The starting design was a 75-residue minibinder directed at a carboxypeptidase regulatory-like domain-containing protein from Aquimarina. It lay with its first strand paired against a short target strand and its second helix reaching toward neighbouring loops. All structures and binding outcomes described here were computed, and none was measured in an assay.

Target sequence: MNKFFLIGLLCITIACGNDDDGTDNPIFCTLDVKSGLVVQVKDGIGGSPLIDGVEVIATENEYRETLLNNGIDIFYGAQERIGTYVITVSKEGYGTMTTEPIVVTKDACHVITQNLEVILEKSN

Starting binder sequence: SLLEEIKEILREMAREGYSMEDIAAAARAGLIILIKREYGLSDEEVEEFFRNSKPIILAYRDKNGEMEFEFKLLQ

The two are predicted to dock like this:
Amino acid sequence: MNKFFLIGLLCITIACGNDDDGTDNPIFCTLDVKSGLVVQVKDGIGGSPLIDGVEVIATENEYRETLLNNGIDIFYGAQERIGTYVITVSKEGYGTMTTEPIVVTKDACHVITQNLEVILEKSN
Amino acid sequence: SLLEEIKEILREMAREGYSMEDIAAAARAGLIILIKREYGLSDEEVEEFFRNSKPIILAYRDKNGEMEFEFKLLQ
């Protein structure tokens, strides 16, 4: 039996109802994990994405996180973590960039993703 | 049922004043346990389920003023 078919069948029995339960202002939350930070790193010449050899570090006081990447065009992290982060982006052959503080807040369910773009310039 | 046990945990969290953020995290954990036990899924298959089916938790107050919870899919 196809496991995904069974999961789909189970989810049909869980899902789908237009219930009026007498509440005011119902709330729903997705059950995925949201990134607080999404960072695009680009070359100052031509604007191409930079991934290989790039390190993106988010810091808040003693907290330090190296952001993960998708291998194509973004770095991401601060998974469901609020905070005020300074982002430091480095790559050999480029000048290191440090951002102004980036505030990650939340709504009722998740962090609100802060998308930012960092341009690296080749060093002399 | 395991589903009803999970929902009872969420109701108790609401009665104790936990935020929806915390309740959603518990709902995610409970749903992972549920689908692993019911369908024998690997961690990778569970991640794919969350990515593709996009489950949610719906929170509302019932007619007695108690918090109630339902799992749904957005697809």

Binder residues Pro55, Ile57 and Ala59 made backbone hydrogen bonds with target Leu31, Cys29 and Ile27, respectively. Around target Leu31 gathered the binder's Arg28, Phe50, Pro55, Ile57 and Phe71, while its Ile56 and Leu58 lay against target Phe28. From the second helix, Met20 and Ala24 touched target Cys29, and Glu21 met target Lys106. Each step made one substitution in the current lead, the best binder so far, which at first was the starting design.

## Step 1: P55L

Pro55, in the binder's first strand, rested on target Leu31 and shared a backbone hydrogen bond with it. With leucine there, the design was predicted to bind worse, and no reliable pose emerged. Proline's compact ring may have held the backbone in a shape suited to pairing.

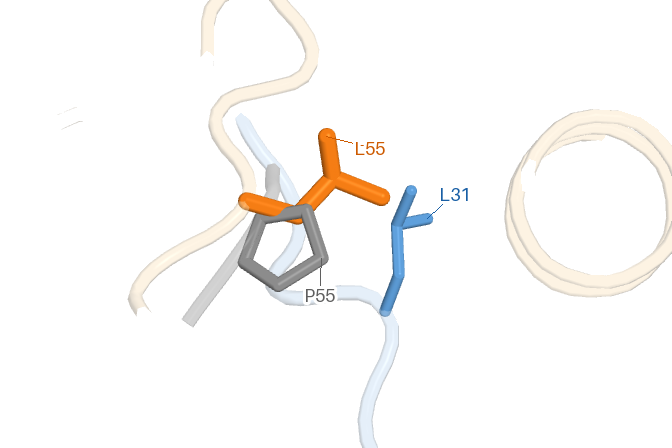
P55L laid onto the earlier pose, with the old side chain in gray, the new one in orange and target Leu31 in blue. In every panel, a dashed line is a polar contact in that particular model; the text goes by what most predictions agree on, which may be fewer bonds.

## Step 2: K63R

Arginine replaced Lys63, a binder loop residue with no steady target contact. Predicted binding was about the same, so the lead was kept. Arginine also found no lasting partner, although the pose shifted and binder Ile57 lost its packing against target Cys29. Exchanging positive side chains here apparently mattered little.

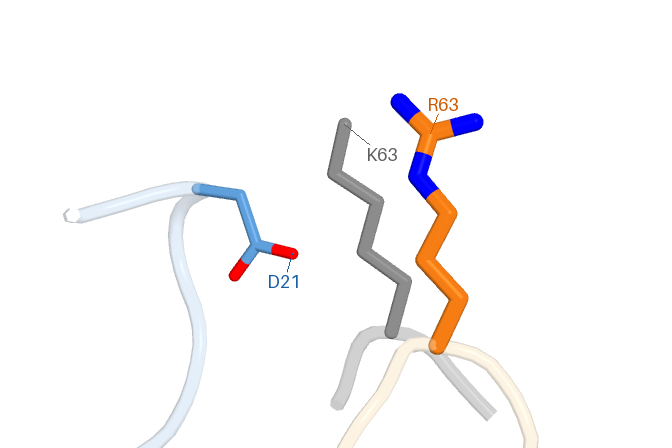
K63R shown with target Asp21.

## Step 3: F71W

Phe71, which reached target Leu31 from the binder's second strand, was enlarged to tryptophan. The variant underperformed in silico and could not be placed with confidence. The double ring was probably too bulky for the cluster around that leucine.

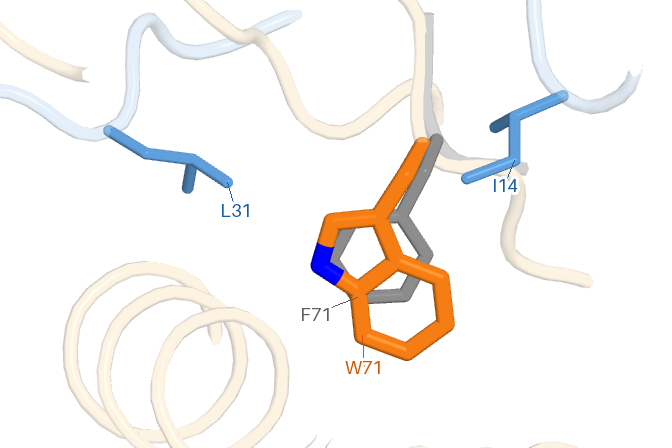
F71W laid onto the earlier pose, with target Ile14 and Leu31.

## Step 4: F50T

Phe50 touched target Leu31 from the binder's third helix. Substituting threonine gave a design predicted to bind worse, with no dependable pose. A small polar side chain presumably could not replace the broad hydrophobic face of the ring.

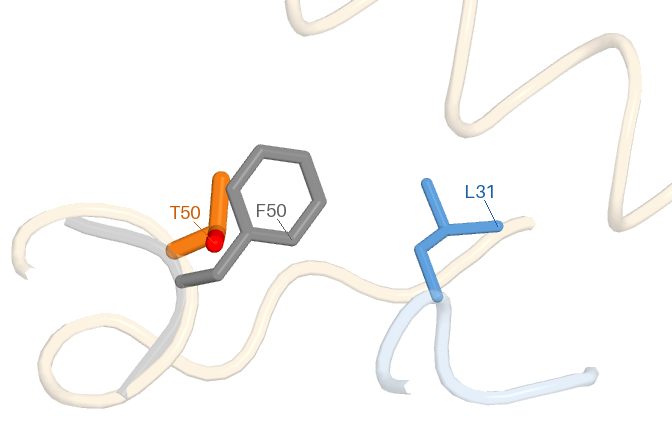
F50T overlaid on the earlier pose, with target Leu31.

## Step 5: L58P

Proline took the place of binder Leu58, a first-strand residue lying against target Phe28. This design underperformed in silico, and its position on the target was uncertain. Proline lacks an amide hydrogen and restricts the backbone, so it likely distorted the pairing strand as well as removing leucine's contact.

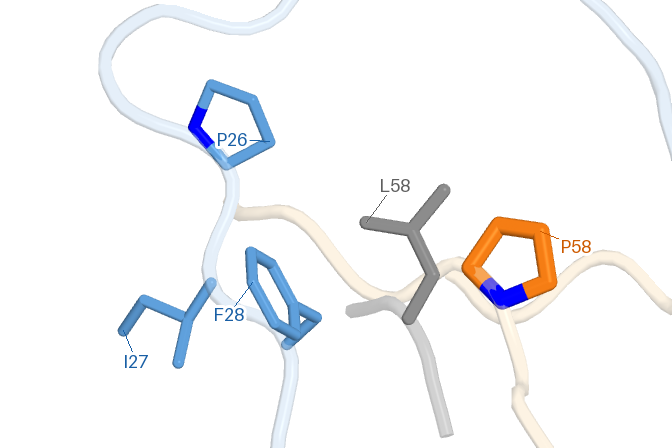
L58P laid onto the earlier pose, with target Pro26, Ile27 and Phe28.

## Step 6: L31A

The binder's own Leu31, in the second helix, only grazed the target's Leu31. Shortened to alanine, it yielded a variant predicted to bind worse, without a convincing pose. So faint a contact hardly explains the loss, but the leucine may have supported the binder's own packing.

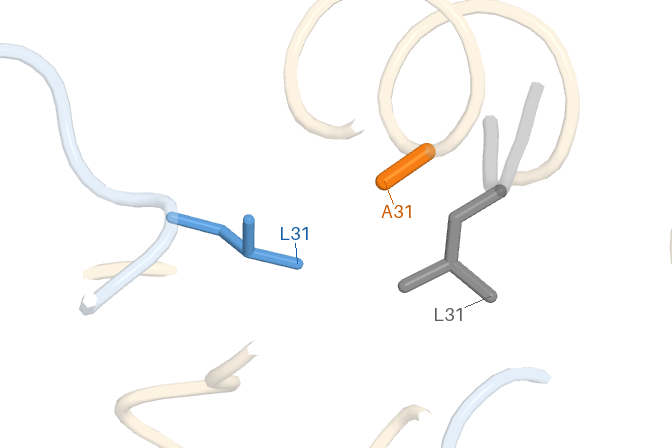
Binder substitution L31A shown with target Leu31.

## Step 7: I56P

Binder Ile56, which spanned target Phe28, Cys29 and Thr30, was changed to proline. In silico the variant underperformed the current lead, and no trustworthy complex was obtained. A second proline directly after Pro55 may have bent the strand between two of its hydrogen bonds to the target.

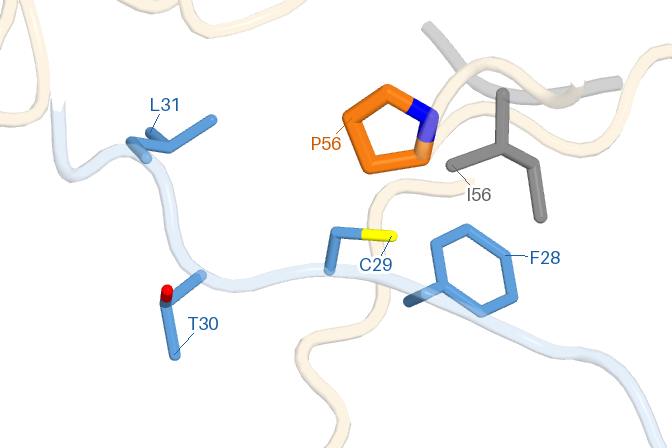
I56P shown with target Phe28, Cys29, Thr30 and Leu31.

## Step 8: L31W

This substitution put tryptophan at binder Leu31, on the fringe of contact with target Leu31. The design was predicted to bind worse and had no well-defined pose. Since both a smaller and a larger residue fared poorly, the space here seemed suited to something of leucine's size.

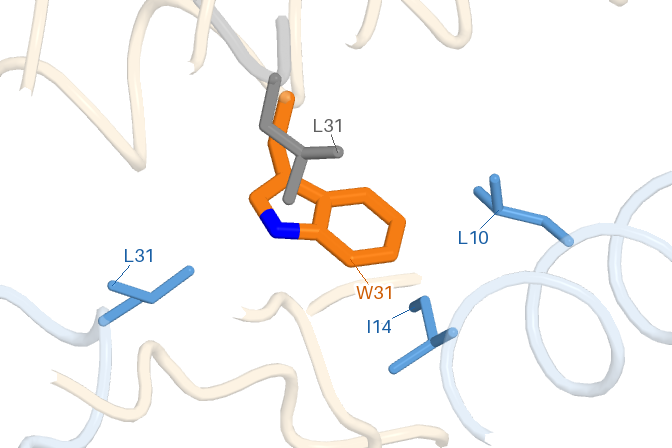
Binder substitution L31W shown with target Leu10, Ile14 and Leu31.

## Step 9: R28S

Arg28, on the binder's second helix, hydrogen-bonded to the backbone of target Leu31 and leaned against target Leu31 and Val33. The serine variant underperformed in silico, leaving no reliable pose to inspect. Serine was probably too short to supply either the hydrogen bond or the packing.

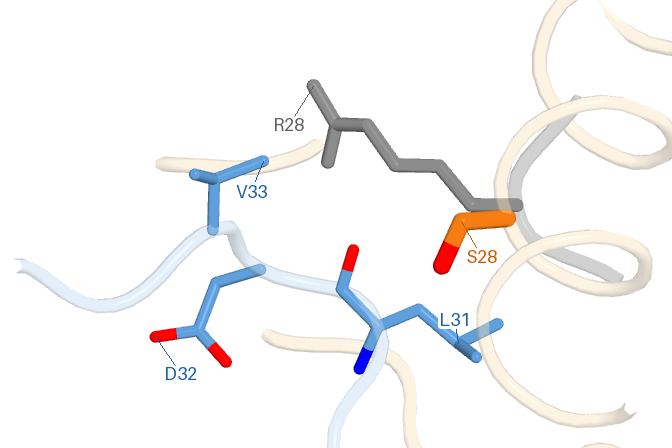
R28S overlaid on the earlier pose, with target Leu31, Asp32 and Val33.

## Step 10: Y39V

Valine replaced Tyr39, which sat at the end of the binder's second helix without consistently touching the target. Predicted binding was essentially unchanged, and the starting design remained the current lead. Val39 met target Leu6, but this contact outside the main site appeared to add little.

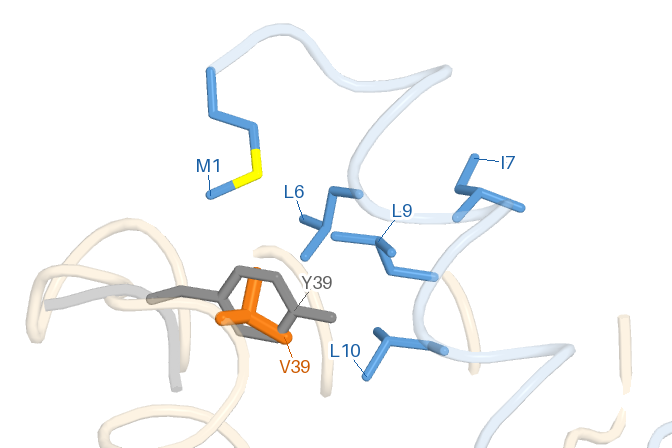
Y39V shown with target Met1, Leu6, Ile7, Leu9 and Leu10.

## Step 11: I56A

Ile56, the binder strand residue touching target Phe28, Cys29 and Thr30, was replaced by alanine. The variant was predicted to bind far better and became the current lead.

Ala56 touched only target Phe28, and binder Ile57 no longer packed against target Cys29. However, binder Lys72 and Leu74 now also reached Phe28. The branched isoleucine may have acted as a wedge, keeping the target's ring from settling among these side chains. A residue with many contacts can still obstruct a better fit.

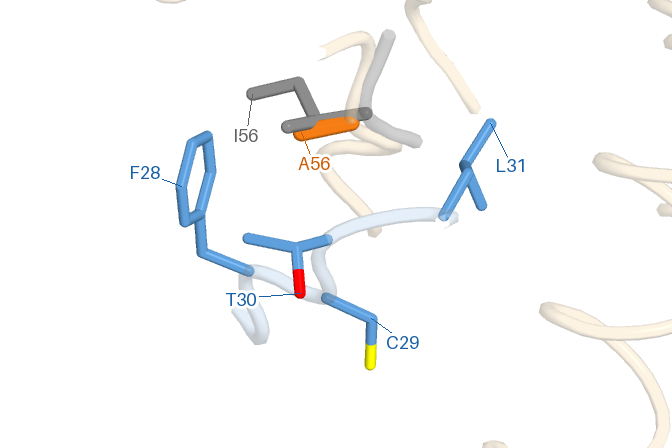
I56A shown with target Phe28, Cys29, Thr30 and Leu31.

## Step 12: E21Q

With Ala56 in place, glutamine was substituted for binder Glu21. The glutamate had packed against target Lys106, formed a salt bridge with it, and made a backbone hydrogen bond with target Ala108. The new design outperformed the current lead in silico by a wide margin, so both I56A and E21Q were carried forward.

Gln21 kept the Ala108 bond, touched target Cys109 and hydrogen-bonded to target Glu80, including its backbone. Unlike a charged carboxylate, an amide can donate hydrogen bonds and is not repelled by a nearby glutamate. These advantages likely outweighed the lost salt bridge.

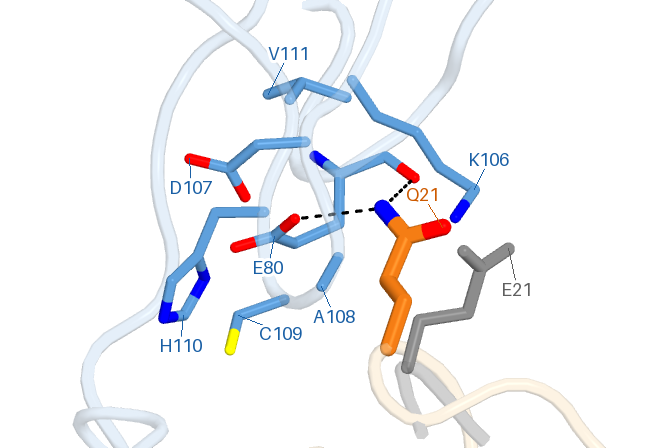
E21Q shown with target Glu80 and the loop from Lys106 to Val111.

## Step 13: Q21T

Binder Gln21, with its contacts to target Glu80, Ala108 and Cys109, was exchanged for threonine. The result was predicted to bind worse. Thr21 hydrogen-bonded to target Lys106 and the backbones of Ala108 and Cys109, and still rested on Cys109, but it no longer engaged Glu80. The shorter side chain apparently could not reach the more valuable partner.

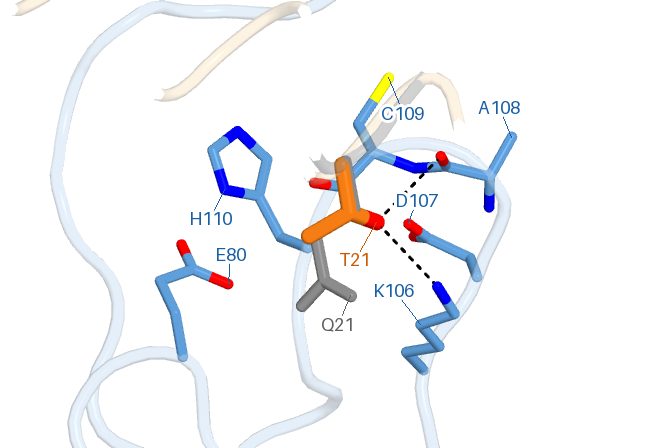
Q21T with the old binder laid onto the new pose, showing target Glu80 and Lys106 through His110.

## Step 14: R28I

Isoleucine replaced binder Arg28, which still bonded to the backbone of target Leu31 and lay against Leu31 and Val33. This variant underperformed severely in silico and could not be confidently positioned. Together with the serine result, this suggested that the site needed arginine's combination of length and a hydrogen-bonding tip.

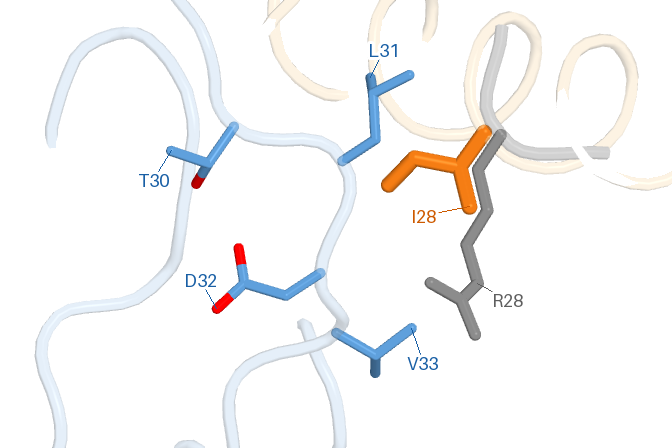
R28I laid onto the earlier pose, with target Thr30, Leu31, Asp32 and Val33.

## Step 15: Q21W

Tryptophan was tried in place of Gln21, the binder's hydrogen-bonding partner for target Glu80. The design underperformed the current lead in silico. Trp21 kept the backbone bond to target Ala108 and pressed against target Lys106 and Cys109, but made no bond to Glu80. A larger packing surface seemed a poor trade for that polar interaction.

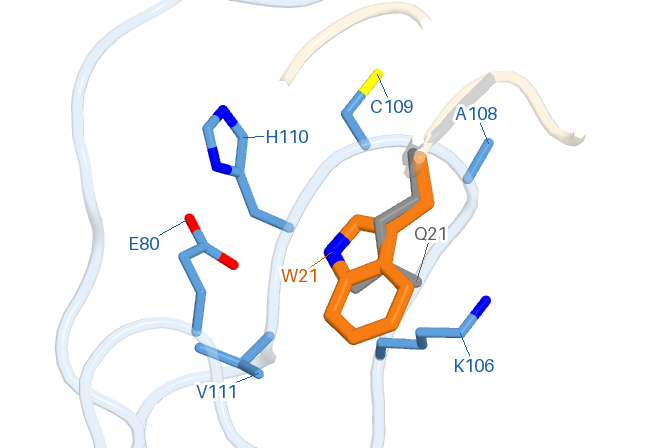
Q21W with the old binder laid onto the new pose, showing target Glu80, Lys106 and Ala108 through Val111.

## Step 16: A56S

Binder Ala56, in contact with target Phe28, became serine. The variant was predicted to bind about equally well, and alanine was retained. Ser56 touched the same ring, suggesting that small size mattered more here than hydrophobicity.

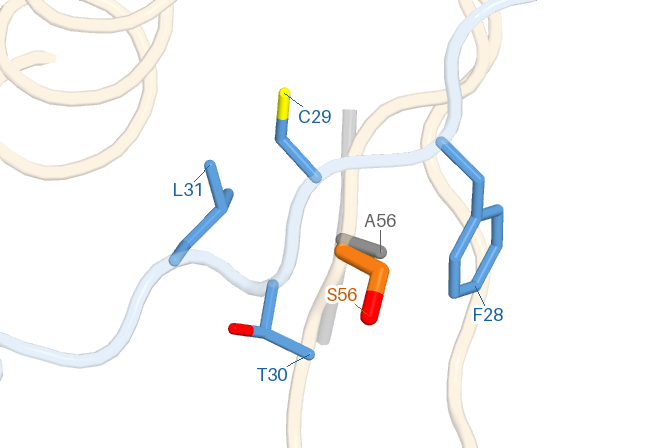
A56S shown with target Phe28, Cys29, Thr30 and Leu31.

## Step 17: A27R

In the current lead, Ala27 of the second helix sat against target Leu31. With arginine substituted, the binder was predicted to bind far worse, and no credible pose remained. A long, charged side chain probably could not be accommodated in the hydrophobic cluster around that leucine.

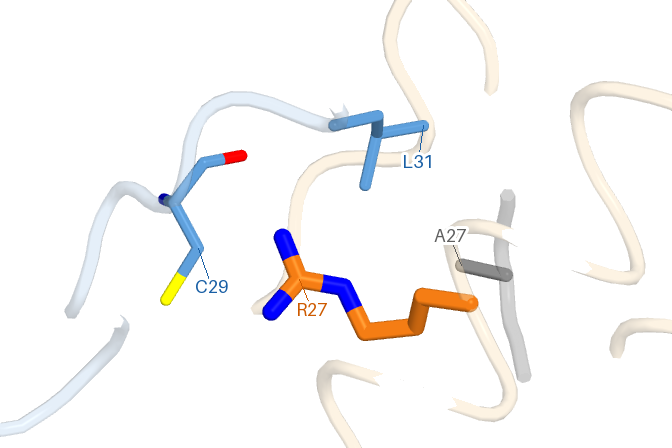
A27R overlaid on the earlier pose, with target Cys29 and Leu31.

## Step 18: Q21H

Histidine replaced binder Gln21, which engaged target Glu80, Ala108 and Cys109. The two designs performed comparably in silico, so glutamine stayed. In a shifted pose, His21 hydrogen-bonded to target Glu80, kept the Ala108 backbone bond, and nestled among target Glu80, Lys106, Cys109 and His110. The two best residues tried here thus shared a hydrogen bond to Glu80, supporting its likely importance.

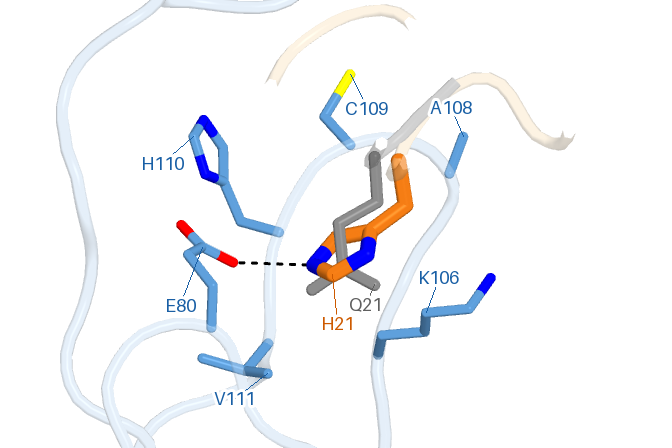
Q21H shown with target Glu80, Lys106 and Ala108 through Val111.

## What the target wants from a binder

The best design of the series carried E21Q and I56A. It was predicted to bind far better than the starting design, with a confidently modelled interface.

Final binder sequence: SLLEEIKEILREMAREGYSMQDIAAAARAGLIILIKREYGLSDEEVEEFFRNSKPAILAYRDKNGEMEFEFKLLQ

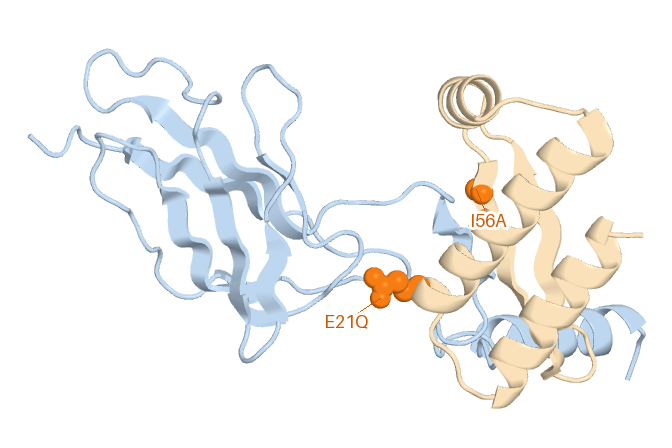
The final complex, with the target in pale blue, the binder in pale orange and the side chains from E21Q and I56A as orange spheres.

The predictions favor a binder strand that pairs with the target backbone through positions 55, 57 and 59, together with a close-fitting pocket for target Leu31. That pocket was lined by binder Ala27, Phe50, Pro55, Ile57 and Phe71, with Arg28 adding both packing and a hydrogen bond to the target backbone. Leucine was preferred at nearby binder position 31.

Opposite target Phe28, they favor a small residue at binder position 56, either alanine or serine. With alanine, binder Leu58, Lys72 and Leu74 all reached the ring. At binder position 21, they favor glutamine or histidine, each able to hydrogen-bond to target Glu80, over glutamate, threonine or tryptophan.

The predictions argue against proline at binder positions 56 and 58, though it was preferred to leucine at 55. They also disfavor shortening Arg28, trading Phe50 for a small polar residue, or bringing extra bulk or charge into the pocket that holds target Leu31.